Target, the PB1 domain of pea auxin-induced protein IAA4: GIFVKVSMDGAPYLRKIDLRVYGGYSELLKALETMFKLTIGEYSEREGYKGSEYAPTYEDKDGDWMLVGDVPWDMFVTSCKRLRIMKG

Starting binder, a nanobody (VHH): EVQLVESGGGLVQPGGSLTLSCAASGFTISDYIMAWYRQAPGKKRELVAGVTRRGKAKYMDSVKGRFTISRDNAKNSVYLQMNSLRAEDTAVYYCAASLVGSPALAYWGQGTLVTVSS

The site on the target combines acidic residues (E45, D60, D62, D64, D70) with nonpolar surface at M66, V71, P72 and M75. Numbering runs sequentially along each chain, not by an antibody scheme, and residues are the binder's unless labelled as target. All structures are modelled, and every effect on binding is computed from them rather than measured.

The first candidate is V100T+G101Y, in CDR3. V100 only grazes the target, while G101 shares a backbone hydrogen bond with target W73. In this variant, predicted recognition of the target is far poorer. No reliable binding mode emerges to explain why, and the starting design remains the current lead.

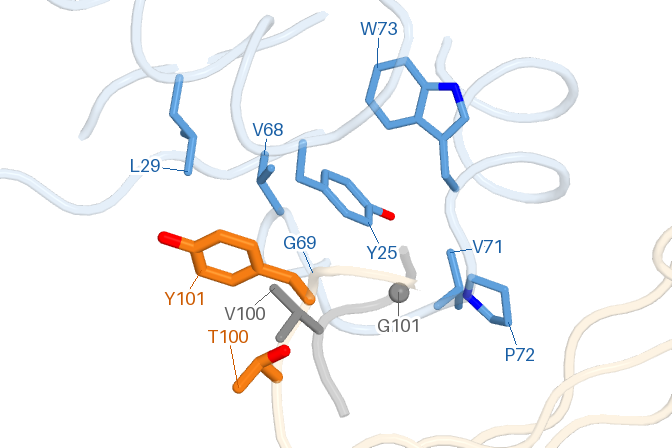
V100T+G101Y near target G69, V71 and W73, with old side chains gray, new ones orange and target residues blue. In every panel, a dashed line is a polar contact in that particular model; the text follows the consensus of the predictions, so the two can differ.

R53W+K58I changes CDR2, where R53 hydrogen-bonds to target Y43 and E45, and K58 forms salt bridges with target D60, D62 and D64. Introducing the pair is expected to leave binding about the same, and it is not kept. The nanobody shifts, setting I58 against target M75, T78 and S79 and leaving W53 with little contact. New packing may offset the lost charge pairs.

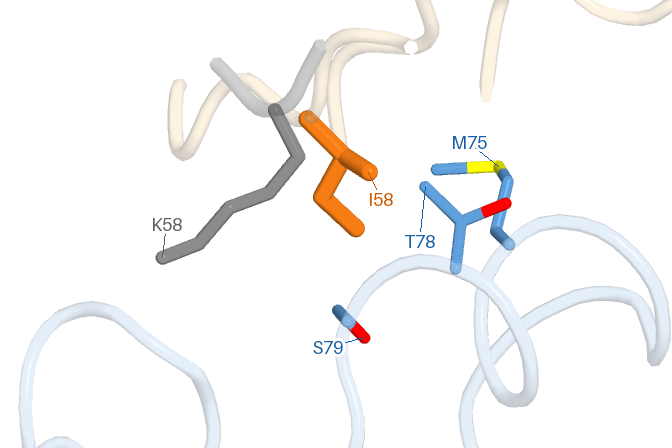
K58I near target M75, T78 and S79, with the old binder overlaid on the new pose.

G101Y alone replaces the glycine bonded to target W73. Set against the current lead, its computed binding is far inferior, and it is dropped. The complex cannot be placed with confidence; perhaps this version of the binder cannot accommodate a ring here.

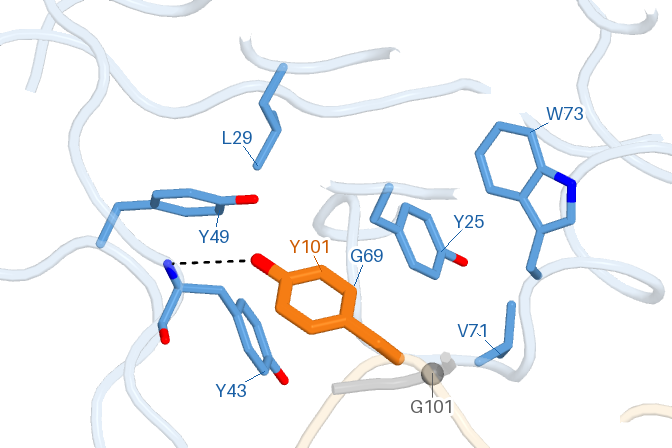
G101Y near target Y25, L29, Y43 and W73.

I33Y+R54N alters a CDR1 residue resting on target D70, V71 and P72, and a CDR2 arginine paired with target D70. On a quick pass, the prediction is that this hurts binding, so the lead stands. Losing the salt bridge may contribute, but there is no dependable structure to check.

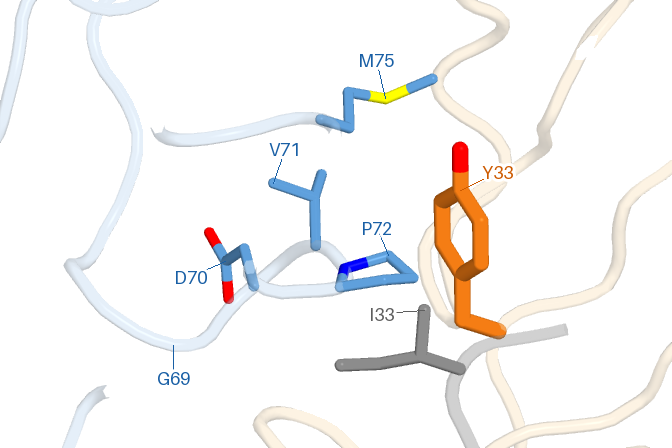
I33Y near target D70, V71 and P72.

I33F+V100T replaces the same isoleucine, over target D70 to P72, along with the loosely engaged valine. Predicted outcome: likely a far tighter binder, and the new lead. F33 lies against target V71, P72 and M75. T100 also meets target V71 and P72, and hydrogen-bonds to the target G69 backbone and, through its own backbone, to target E45. A ring on nonpolar surface and a small hydroxyl group beside exposed backbone both plausibly help, though neither swap is isolated.

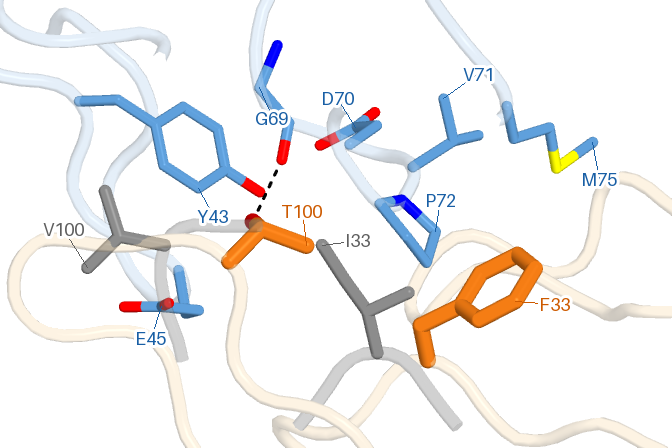
I33F+V100T near target E45, G69, V71, P72 and M75.

F33E+T100R puts charges at the two positions now covering target V71 and P72. Modelled recognition is far poorer in this variant, which is discarded. It has no convincing docked arrangement, probably because burying charges against nonpolar surface is costly.

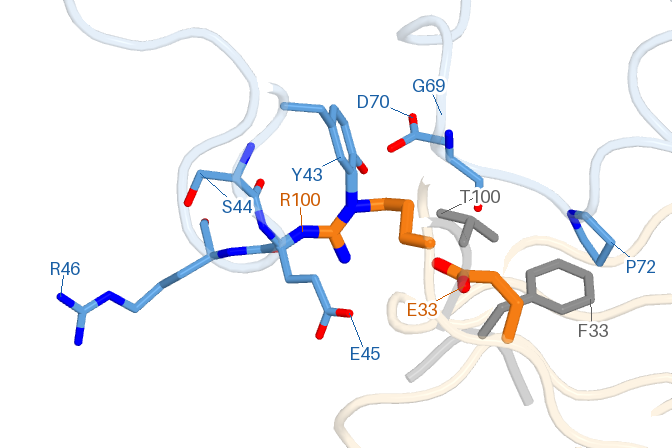
F33E+T100R near target E45, D70 and P72.

Next is G101Y+L105M, in CDR3. The G101 backbone now bonds to target E45, and L105 has no lasting contact. Introducing these swaps is predicted to raise binding, and both carry forward. Y101 keeps the backbone bond and settles against target Y25, S26, L29 and Y43, while M105 stays unengaged. Tyrosine fared badly here earlier, even alongside T100, so its benefit appears to depend on context, possibly on F33 seating the binder.

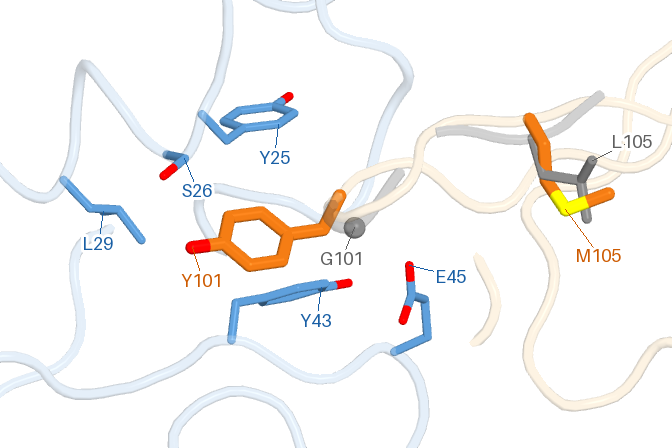
G101Y+L105M, shown with target Y25, S26, L29, Y43 and E45.

R53K shortens a side chain that touches target E45, bonds to its backbone and pairs with target D70. Compared with the current lead, its predicted binding is slightly superior, and it takes over. K53 forms a salt bridge with target E45 and a hydrogen bond with target Y43. The change of acidic partner may help a little, since R54 already serves target D70.

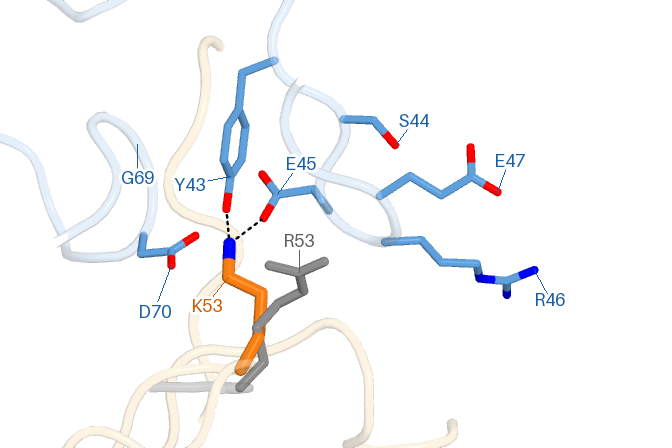
R53K near target Y43, E45 and D70.

R54M+T100W replaces the arginine on target L67 and D70, and the threonine fitted against target G69 to P72. At a glance, the pair seems to hurt modelled binding badly, and it is rejected. M54 loses steady contact, and W100 lies toward target Y25 and Y43, giving up target V71 and P72. Lost charge, excess bulk or both could be responsible.

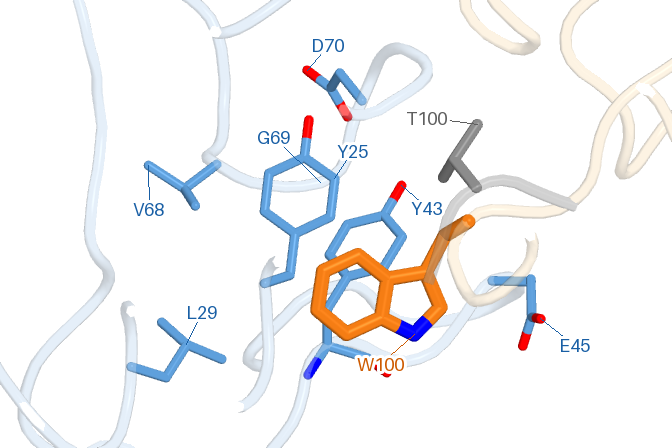
T100W near target Y25, Y43, E45 and G69.

Y101G removes the ring lying on target Y25, S26, L29 and Y43. Computed outcome: likely far looser than the current lead, so Y101 stays. Glycine manages only a backbone bond to target G69. With M105 still present, this reversal points to the tyrosine as the source of the earlier gain.

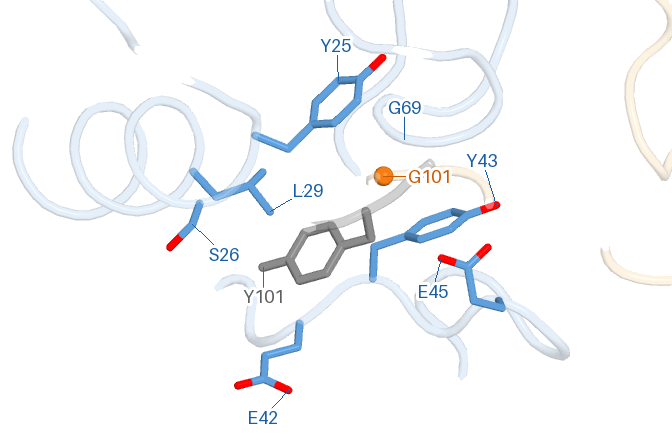
Y101G near target Y25, S26, L29 and Y43.

K56M+K58N neutralizes two CDR2 lysines, K56 on target M66 and K58 among target D60, D62 and D64. Here predicted recognition is far poorer, and the lead is unchanged. No trustworthy pose results, possibly because the aspartate cluster loses a positive partner.

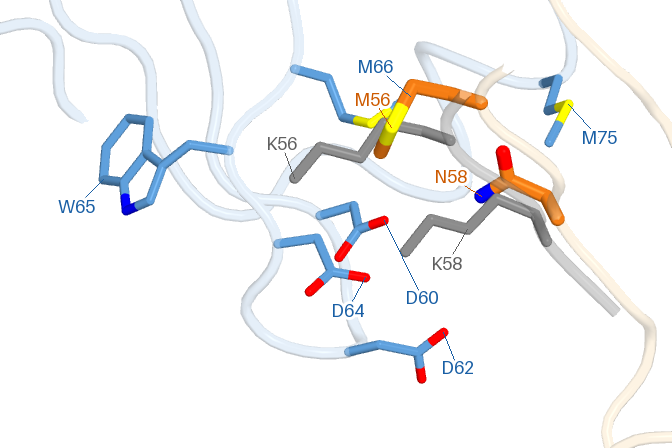
K56M+K58N near target D60, D62, D64 and M66.

K56M+L99N repeats the swap beside target M66 and changes a CDR3 leucine touching target E45. Introducing both is expected to leave binding intact; neither is adopted. M56 contacts target D64 and M66, and N99 still meets target E45. This tolerance suggests that K58N drove the previous loss, although K58I was tolerated alongside R53W in a shifted pose.

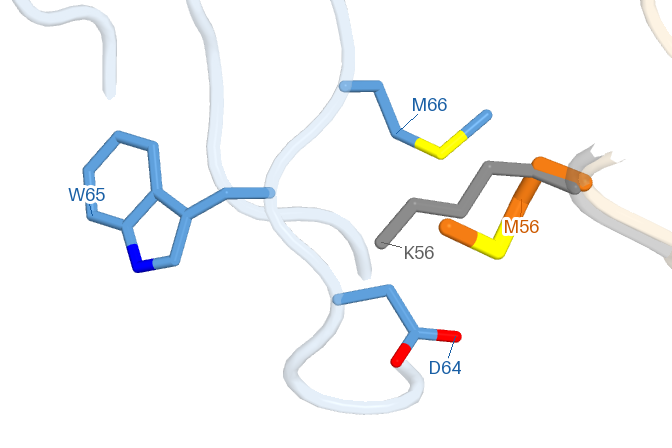
K56M near target D64, W65 and M66.

K53H+T100Y changes the lysine linked to target Y43 and E45, and the threonine bonded to target G69. Against the current lead, computed binding proves far inferior, and the candidate is set aside. H53 touches target E45 without a salt bridge. Y100, like tryptophan before it, loses target V71 and P72, which hints that large rings fit poorly, though both came with a second swap.

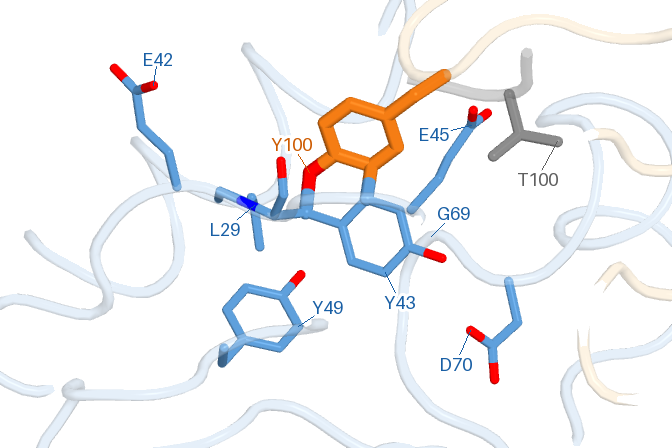
T100Y near target Y43, E45 and G69.

R54Y exchanges the arginine that lies on target L67 and pairs with target D70. A quick look at the prediction suggests that it hurts binding, so R54 stays. Tyrosine still touches target D70, but the salt bridge and the contact with target L67 are gone. Positive charge probably matters here.

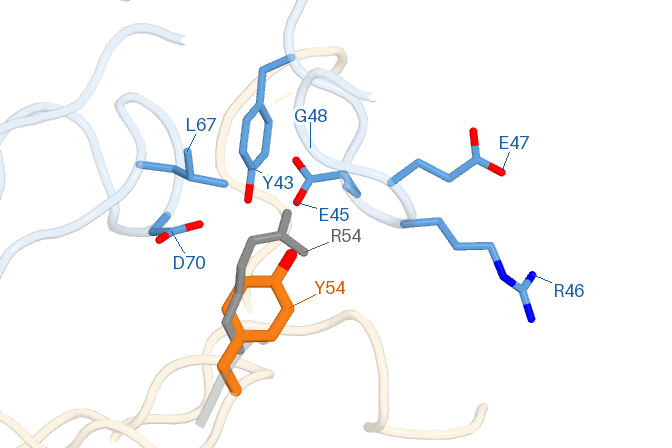
R54Y near target L67 and D70.

K53R+Y101W alters the lysine paired with target E45 and the ring on target Y25, S26, L29 and Y43. Modelled outcome: likely looser than the current lead, and not retained. R53 gains polar contacts, while W101 loses target S26 and binder D31 loses its salt bridge to target R46. Since R53K alone helped slightly, its reversal may account for part of the drop.

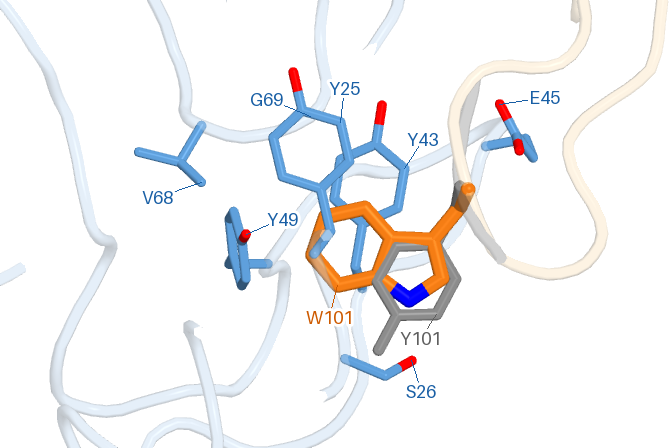
Y101W near target Y25, S26 and Y43.

T100K replaces only the threonine that bonds to target E45 and G69 and rests on target D70, V71 and P72. Predicted recognition is far poorer in this variant, and T100 stays. Lysine merely brushes target E45. Despite the nearby acids, a long charged chain seems unable to reproduce threonine's close fit.

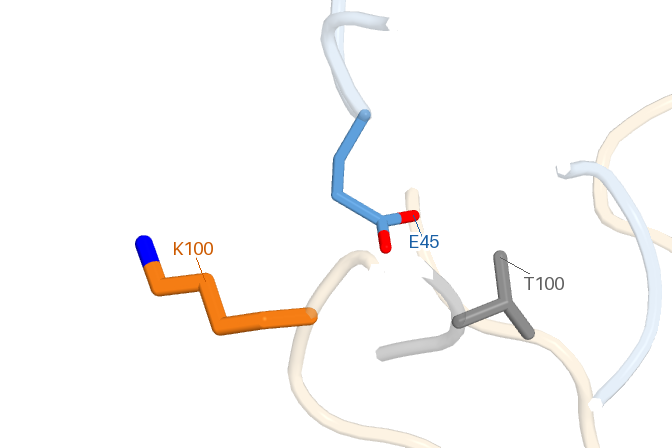
T100K near target E45, with the old binder overlaid on the new pose.

K56R changes the lysine resting on target M66. Introducing it is predicted to leave binding about level, and the lead holds. R56 keeps that contact and adds a salt bridge to target D64, perhaps offset by small packing losses at binder R54 and T100.

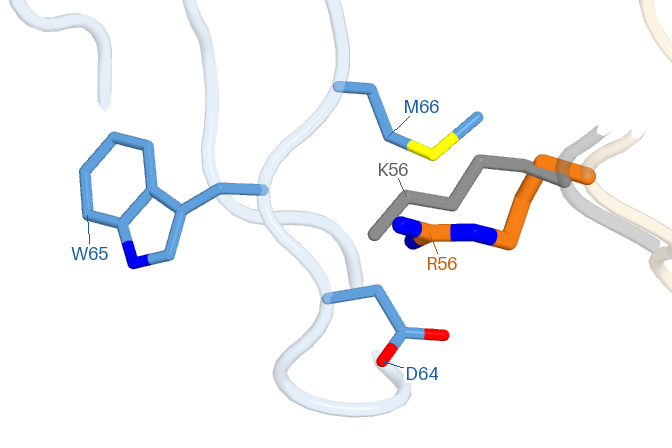
K56R near target D64, W65 and M66.

The best design overall is I33F+R53K+V100T+G101Y+L105M, with a confidently modelled interface and far better predicted binding than the start: EVQLVESGGGLVQPGGSLTLSCAASGFTISDYFMAWYRQAPGKKRELVAGVTKRGKAKYMDSVKGRFTISRDNAKNSVYLQMNSLRAEDTAVYYCAASLTYSPAMAYWGQGTLVTVSS

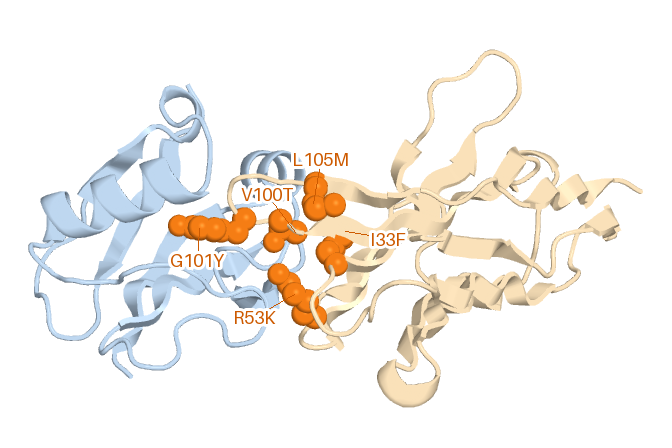
The final complex, with the target pale blue, the binder pale orange and side chains that differ from the start as orange spheres.

The predictions favor a binder that combines close packing with well-placed positive charges. Phenylalanine at 33 covers target V71, P72 and M75, and a small, hydrogen-bonding threonine at 100 fits against the target G69 backbone. With those in place, tyrosine at 101 reaches the target helix bearing Y25, S26 and L29. In CDR2, lysine at 53 suits target E45, arginine at 54 suits target D70, and lysine at 58 meets the target's aspartate cluster. Positions 56 and 99 appear more forgiving, and M105 has no demonstrated role.

The same predictions argue against bulky or charged residues at 100, neutralizing 54, and stripping the ring from 101 once it is seated. Glutamate or tyrosine at 33 and asparagine at 58 also look unfavorable, though each is seen only alongside another swap.